The target was the toxin Doc from Actinomycetes: MELRIDIRWLLDRQERVLGKELEVRDYSGLVAAIARHRVNTPHLDVGEPDAYWRAAALLDTIVLQRPLPARNELYGRAVAEAYLEVSGETLAASQQEWIQLIQDIRALRLTAYDIADRLRSWRQI

The starting binder was an antibody Fv: VH: QVQLVQSGAEVKKPGSSVKVSCKASGYTFTDYGISWVRQAPGQGLEWMGRIQPLRGYANYAQKFQGRVTITADKSTSTAYMELSSLRSEDTAVYYCARGLGRSYTSVSYAYWGQGTTVTVSS VL: QSVLTQPPSASGTPGQRVTISCSGSSSNIGRFGVNWYQQLPGTAPKLLIYDDNKRLRGVPDRFSGSKSGTSASLAISGLQSEDEADYYCAANDKTNWTAVFGGGIKLTVL

Backbone model:
């Protein structure tokens, strides 16, 4: 059973990574991220969403919905990394790989499925 | 039922361009990427590039960078591959293909067009 | 030149188990799922295996895939005459987020 998180988990991540100076400006972006990561819609021939897809949904939604006044990219990355770590996954990616992924997300070049594939390519085997 | 139907065979002279079409049906065109793969006579499969039809973003194999342009027309559910400055070694069958999943970058091509033979001769 | 390396040919007899190899690098097979294609003469390639070891619906269970590090294998058990074909491996490559194919291997059933 995949990990499901709530808004408290996201707020704790925000405080741990960014401190209290960058408080949430728009809670609707966090509600959207939570709702999206919980989706269990079947996929043709590829099965149910995995932890990587759910992490991708969180990352994508936070980066694009911008719930913080600043540093939403850092927050989205921190949430995705923490989600995968708690899900038993370890990523090996350089700073440049993360920068490129986030740039592609902001440019609207990727769906959540593409983002999940990128995160999955970084898994430690 | 997913179908990819390609345009007919073409004979071209060196230095010209060719534009091959790939009409998709049986699914939501913008939800999946379209990739192009060619095969010269007696040779292996060679990946040329792909397009994300929703936004029109394409990327290409380094070998074809600068000569290939891949586009998509959302209104007709049709992808196009145009190869310019044709040479005799561009003689091949050109395929379009769609991935199994909704990832645009997937190389799990479950659906293929019938192929389009392009012959480059003087 | 193929980024993924395959031997040019292989052979086997009906009923035999044969293994077809594919060698890549950490930028492709080491990070991405490997896909296996069968191609009969005059036809488009047919996807058999995706994500290293998952069979597409309708593919017989005598086809199996595996991966170790930067090398992948397609095994065919109970070899049949209709298995005579060209076989290709394919994967993404992270360098340019492109795709790469192996050079292909012609399997002959004697």
């Amino acid at each position: 059973m995949e990990l499901r998180i709530d808004i408290r988990w996201l707020l704790d991540r925000q405080e741990r990574v960014l401190g209290k100076e960058l408080e949430v400006r728009d809670y609707s972006g966090l509600v959207a991220a939570i709702a999206r990561h919980r989706v269990n819609t079947p996929h043709l021939d590829v099965g149910e969403p995995d932890a990587y897809w759910r992490a991708a949904a969180l990352l994508d939604t936070i980066v694009l919905q911008r719930p913080l006044p600043a540093r939403n990219e850092l927050y989205g990355r921190a949430v995705a990394e923490a989600y995968l770590e708690v899900s038993g996954e370890t990523l090996a990616a350089s700073q440049q790989e993360w920068i490129q992924l986030i740039q592609d997300i902001r440019a609207l070049r990727l769906t959540a499925y593409d983002i999940a594939d990128r995160l999955r390519s970084w898994r430690q085997i | 039922q997913v179908q990819l139907v390609q345009s007919g065979a073409e004979v071209k002279k060196p230095g010209s361009s060719v534009k091959v079409s790939c009409k998709a049906s049986g699914y939501t065109f913008t939800d999946y990427g379209i990739s192009w793969v060619r095969q010269a006579p007696g040779q292996g499969l060679e990946w040329m590039g792909r397009i994300q039809p929703l936004r029109g973003y394409a990327n290409y194999a380094q070998k074809f960078q600068g000569r290939v342009t891949i586009t998509a027309d959302k209104s007709t559910s049709t992808a196009y591959m145009e190869l310019s400055s044709l040479r005799s070694e561009d003689t091949a069958v050109y395929y379009c293909a769609r991935g199994l999943g909704r990832s645009y970058t997937s190389v799990s091509y479950a659906y293929w067009g019938q192929g389009t033979t392009v012959t480059v001769s003087s | 030149q193929s980024v993924l390396t395959q031997p040019p040919s292989a052979s086997g007899t009906p009923g035999q188990r044969v293994t077809i190899s594919c060698s890549g690098s950490s930028s492709n097979i080491g990070r991405f799922g490997v896909n296996w294609y069968q191609q009969l003469p005059g036809t488009a390639p047919k996807l058999l295996i995706y994500d290293d070891n998952k069979r597409l619906r309708g593919v017989p269970d005598r086809f199996s895939g595996s991966k170790s590090g930067t090398s992948a294998s397609l095994a065919i058990s109970g070899l049949q005459s209709e298995d005579e074909a060209d076989y290709y491996c394919a994967a993404n490559d992270k360098t340019n987020w492109t795709a790469v194919f192996g050079g292909g291997i012609k399997l002959t059933v004697l």

The site centred on a target helix bearing Y113, D114, D117, R118 and S121, together with loops carrying L108, R109, D45 and V46. Heavy-chain CDR-H3 hydrogen-bonded to the helix aspartates and reached target D45 and V46, CDR-H2 met target L108 and R109, and the light chain covered target R118 and S121.

All structures and binding outcomes in this ranked series were computational estimates, and none was measured. Each mutant was compared with the parent sequence, meaning the best design up to that point. Numbering runs sequentially along each chain.

In this model, heavy-chain R55→M + Y57→E + S103→L appeared to leave the binder far worse at binding the target. Heavy-chain R55 and Y57 had rested on target L108 and R109, while heavy-chain S103 had hydrogen-bonded to target D114 and D117. A leucine side chain cannot make those bonds, but the mutant could not be placed reliably, so the cause remained uncertain.

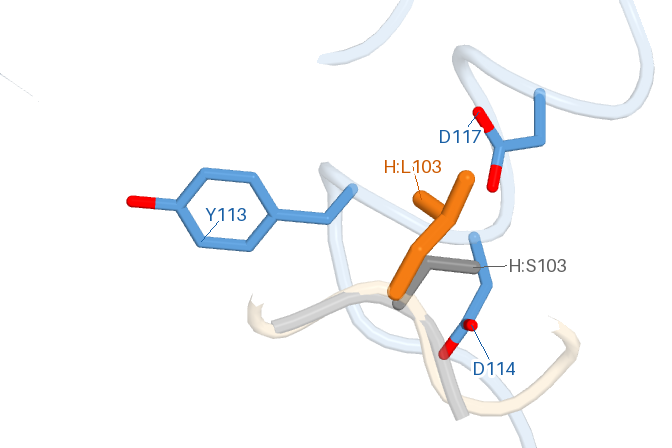
Heavy-chain S103→L laid onto the parent pose near target Y113, D114 and D117, with the old side chain gray, the new one orange and target residues blue. These views use one predicted model apiece and draw its polar contacts as dashes; only those that persist from model to model count as bonds in the text.

For light-chain G30→L, the prediction was a large enhancement of binding. Glycine at this CDR-L1 position had no stable target contact, whereas leucine lay against I125, the target's last residue. Pairing two aliphatic side chains probably buried additional hydrophobic surface. Elsewhere, heavy-chain Q52 and R102 gained hydrogen bonds to target L108 and T111, and heavy-chain S103 lost its bond to target D117. The substitution entered the parent sequence.

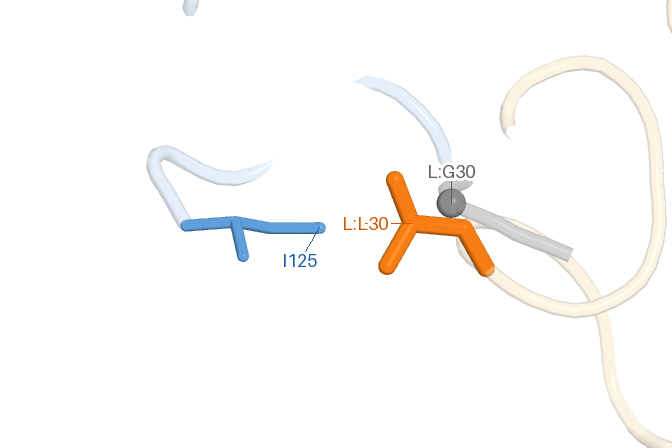
Light-chain G30→L beside target I125.

Heavy-chain R98→H rated as a predicted loss for binding and was not retained. Neither residue at this CDR-H3 position held a lasting contact with the target, yet the pose shifted and the recently gained bonds to target L108 and T111 disappeared. The arginine may have acted indirectly, by supporting the shape of the loop.

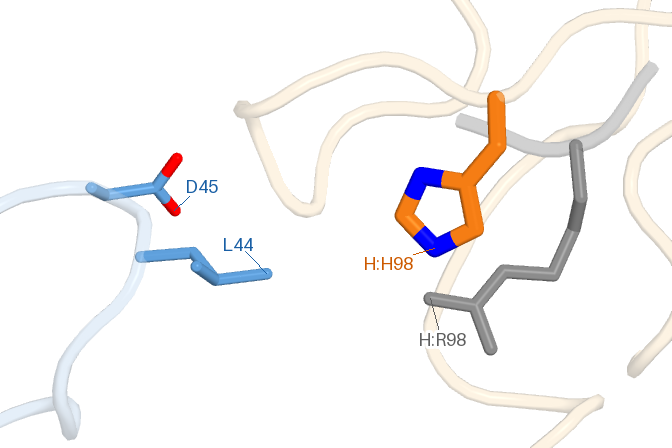
Heavy-chain R98→H with target L44 and D45.

As modelled, heavy-chain Y32→Q + heavy-chain S106→K + light-chain R31→Q left the binder worse at binding. Heavy-chain position 32 only grazed target H43 before and after. The new lysine formed a salt bridge with target D117 but also approached the positive target R120. Light-chain Q31 stayed against target S121 without the arginine's hydrogen bond to its backbone. Repulsion and the missing bond may have outweighed the salt bridge, and the parent sequence stood.

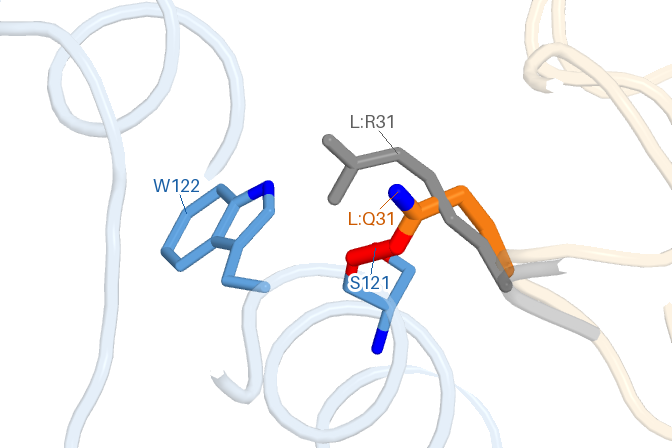
Light-chain R31→Q with target S121 and W122.

For light-chain Y50→D + W97→Q, the prediction was sharply reduced binding. The framework tyrosine had covered target V46, and the CDR-L3 tryptophan had lain against target D117 and R118. Aspartate made no persistent contact and glutamine only glancing ones, while light-chain K94 lost its salt bridge to target E97. Removing two aromatic surfaces probably cost more than the new bonds from light-chain N96 recovered. Neither substitution was kept.

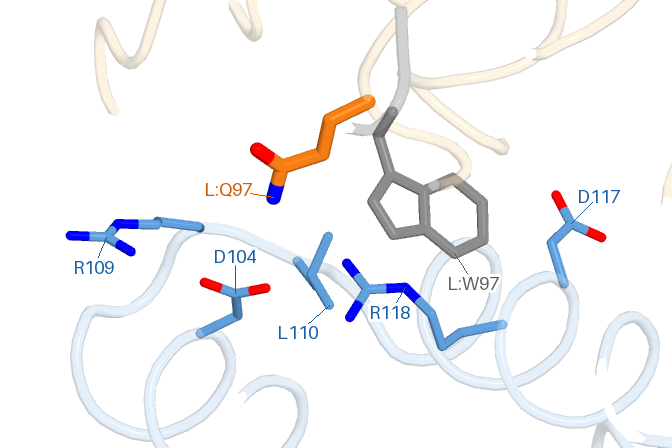
Light-chain W97→Q with target D104, R109, L110, D117 and R118.

Heavy-chain Y104→W + T105→L ranked as a large loss in predicted binding and was set aside. In CDR-H3, the tyrosine had fitted against target R109, L110 and T111, and the threonine had bonded to target D114 through both backbone and side chain. Leucine lacks that hydroxyl, and both replacements add bulk, but without a dependable pose any crowding remained conjecture.

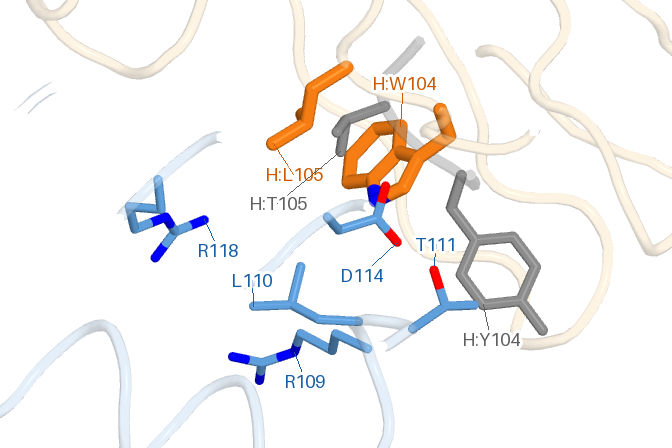
Heavy-chain Y104→W + T105→L with target R109, L110, T111 and D114.

In this model, light-chain Y50→R + N92→L appeared to make the binder better at binding the target. Arginine preserved the tyrosine's contact with target V46 and added hydrogen bonds to the backbone of target D45 and V46. A long, positive hydrogen-bond donor plausibly suited this acidic loop. The CDR-L3 leucine merely brushed target D117, where asparagine had made no regular contact. Heavy-chain R55 and light-chain K94 also gained bonds to the target backbone. The two substitutions were not tested separately, and both joined the parent sequence.

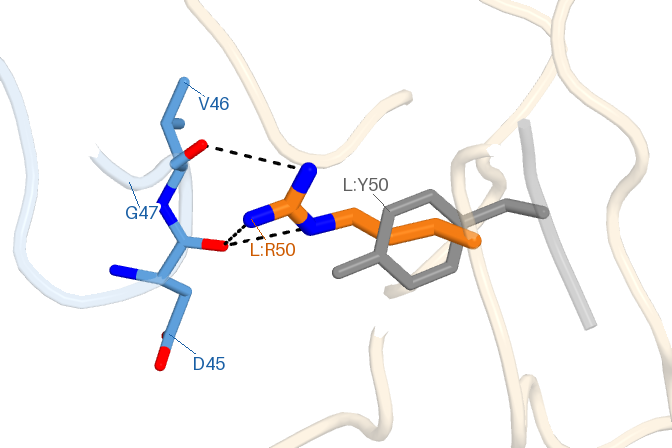
Light-chain Y50→R with target D45, V46 and G47.

For heavy-chain R102→N + S103→N, the computed result was a large reduction in binding. Heavy-chain position 102 gave up its packing against target Y113 and its backbone bond to target T111, meeting target H43 instead. Heavy-chain N103 touched target Y113 and D114 but lacked the serine's hydrogen bond to the aspartate. Polarity alone seemed insufficient to preserve the CDR-H3 bonding geometry, and the mutant was dropped.

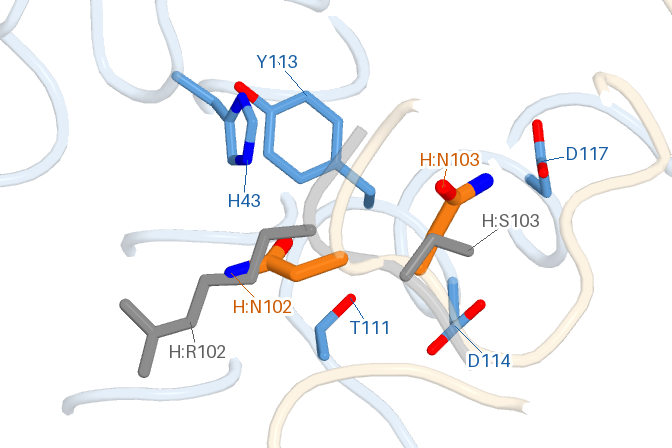
Heavy-chain R102→N + S103→N with target H43, T111, Y113 and D114.

Light-chain R57→N + K94→D rated as a major setback for predicted binding. The CDR-L2 arginine had formed a salt bridge with target D45, and the CDR-L3 lysine had lain against target S121 and bonded to its backbone. Neither shorter replacement maintained a contact, suggesting that reach and positive charge were useful at one or both positions. Three CDR-H2 bonds to the target backbone also vanished. The parent sequence was unchanged.

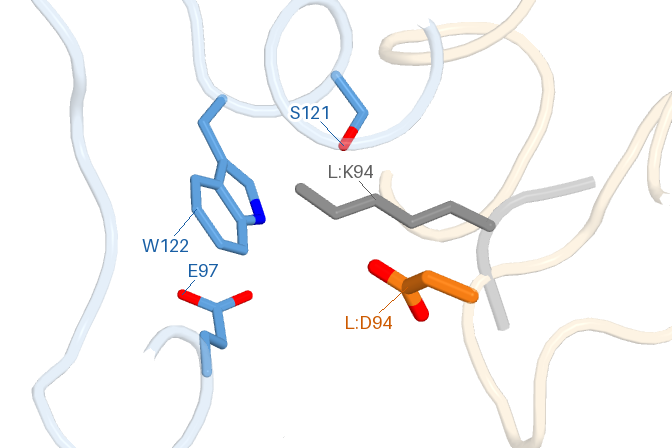
Light-chain K94→D with target E97, S121 and W122.

As modelled, heavy-chain R55→Y + light-chain L30→G + light-chain R50→Y left binding far weaker. Heavy-chain Y55 spread over target L108, R109 and L110 in place of the arginine's bond to the target A107 backbone. The light-chain reversions left only faint contacts with target I125 and D45. Undoing the favourable leucine probably contributed, although the three effects could not be separated, and none of the substitutions was carried forward.

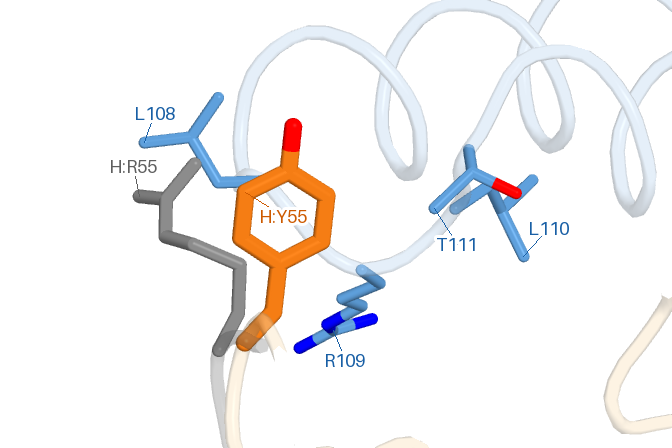
Heavy-chain R55→Y near target L108, R109, L110 and T111, with the parent binder laid onto the new pose.

For heavy-chain Y104→E + light-chain R50→F, the prediction was much poorer binding. Glutamate kept the backbone bond to target D114 but set a negative charge beside it and abandoned the tyrosine's packing against target R109, L110 and T111. Phenylalanine, whose side chain cannot donate hydrogen bonds, lost hold of target D45 and V46. Repulsion and lost contacts plausibly explained the accompanying shift in pose. The pair was discarded.

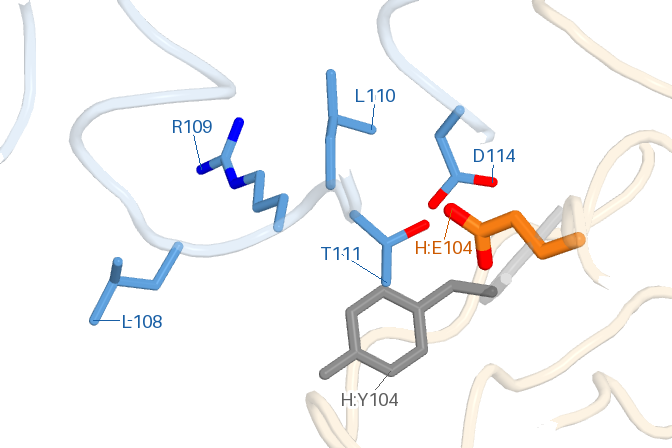
Heavy-chain Y104→E with target R109, L110, T111 and D114.

Heavy-chain R102→Y + heavy-chain Y104→W + light-chain K94→T ranked as a large predicted loss and was not adopted. Heavy-chain Y102 preserved the arginine's contacts and added target H43, while heavy-chain W104 retained target L110 and T111 but not R109. Light-chain T94 no longer engaged target S121, and two CDR-H2 bonds to target A107 disappeared. Several small losses may have accumulated, but the contacts did not clearly explain the size of the decline.

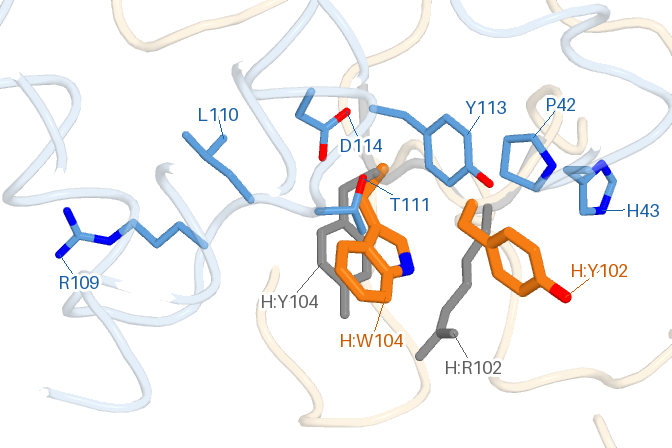
Heavy-chain R102→Y + Y104→W with target H43, R109, L110, T111 and Y113.

In this model, heavy-chain Y57→H + Y104→I + T105→G appeared to leave the binder far worse at binding. Histidine stayed on target R109 but lost the tyrosine's contacts with target A107. Isoleucine sat against target D114 instead of the target's R109–T111 loop, and glycine surrendered both of the threonine's bonds to that aspartate. This again suggested a role for the ring and hydroxyl in CDR-H3, though neither was isolated. The parent sequence was retained.

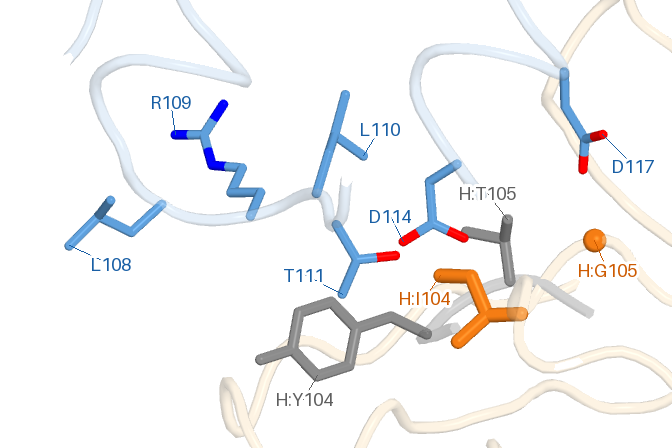
Heavy-chain Y104→I + T105→G with target R109, L110, T111, D114 and D117.

For heavy-chain R55→I, the computed result was a steep fall in binding. Arginine had bonded to the backbone of target A107, whereas isoleucine lay against a different patch, target Y27 and V31, in a shifted pose. Light-chain L30 also left target I125. The penalty therefore seemed to involve rearrangement across the interface, and the substitution was rejected.

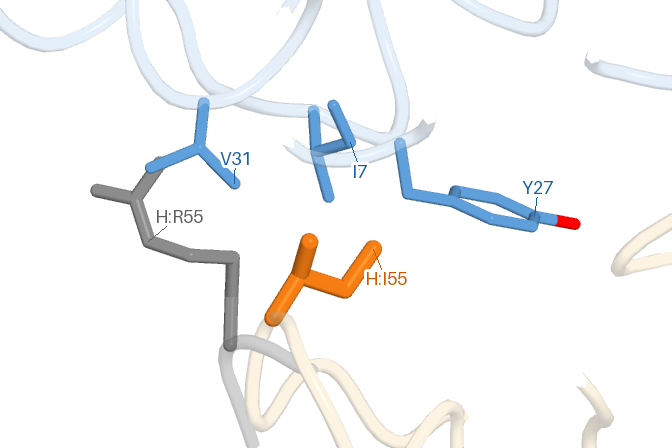
Heavy-chain R55→I near target I7, Y27 and V31, with the parent binder laid onto the new pose.

Heavy-chain Q52→N + heavy-chain R55→V + light-chain F32→M rated as a predicted gain for binding. Asparagine bonded to the backbone of both target L108 and R109, where glutamine had bonded only to the former. Valine exchanged the arginine's bond to target A107 for hydrophobic contact with target L108, so arginine was dispensable in this setting. Methionine kept the phenylalanine's contact with target S121 but not D117. The two shorter CDR-H2 side chains may have fitted the target loop more closely, but no single substitution could be credited. All three entered the parent sequence.

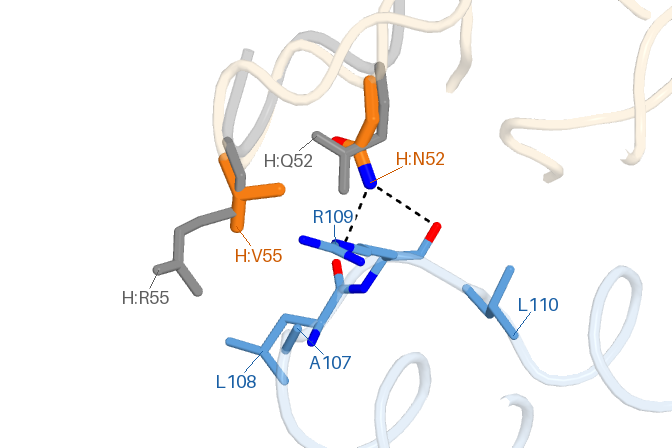
Heavy-chain Q52→N + R55→V with target A107, L108, R109 and L110.

As modelled, heavy-chain L100→W + light-chain W97→L left the binder much less able to bind. The original leucine had rested on target D45 and the original tryptophan on target R118. The exchange may have crowded the first site and removed a broad aromatic face from the second, but no trustworthy pose was available to check this. The mutant was not kept.

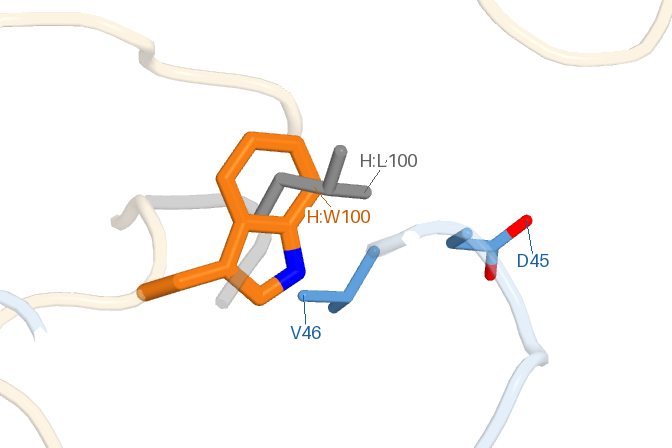
Heavy-chain L100→W laid onto the parent pose near target D45 and V46.

The best design combined heavy-chain Q52→N + R55→V with light-chain G30→L + F32→M + Y50→R + N92→L. It ranked far above the start in predicted binding, and its interface was modelled with confidence.

Its sequence was: VH: QVQLVQSGAEVKKPGSSVKVSCKASGYTFTDYGISWVRQAPGQGLEWMGRINPLVGYANYAQKFQGRVTITADKSTSTAYMELSSLRSEDTAVYYCARGLGRSYTSVSYAYWGQGTTVTVSS VL: QSVLTQPPSASGTPGQRVTISCSGSSSNILRMGVNWYQQLPGTAPKLLIRDDNKRLRGVPDRFSGSKSGTSASLAISGLQSEDEADYYCAALDKTNWTAVFGGGIKLTVL

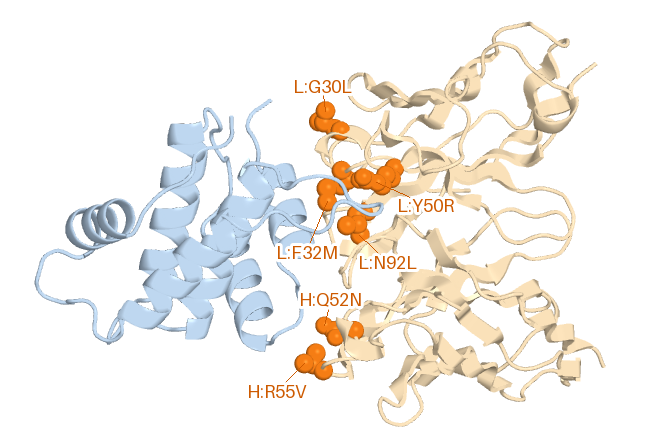
The final complex, with the target pale blue, the binder pale orange and side chains differing from the start shown as orange spheres.

Overall, the predictions favoured a CDR-H3 anchored on target D114 by small hydroxyl side chains at heavy-chain S103 and T105, with heavy-chain Y104 across the target's R109–T111 loop and heavy-chain R102 against target Y113. In CDR-H2, they favoured a short amide at position 52 paired with valine at 55, both engaging target L108, and tyrosine at 57 against target R109.

On the light chain, the clearest preference was leucine at position 30 against target I125, the only gain traced to a single substitution. Evidence from combined substitutions supported light-chain arginines at 50 and 57 for the target's D45–V46 loop, long basic light-chain residues at 31 and 94 around target S121, and light-chain W97 against target R118.

The predictions disfavoured mutants that placed like charges beside target D114 or R120, removed the CDR-H3 hydroxyls, or replaced heavy-chain Y104 or light-chain W97. They also disfavoured heavy-chain R98→H and R55→I, each of which shifted the pose on its own.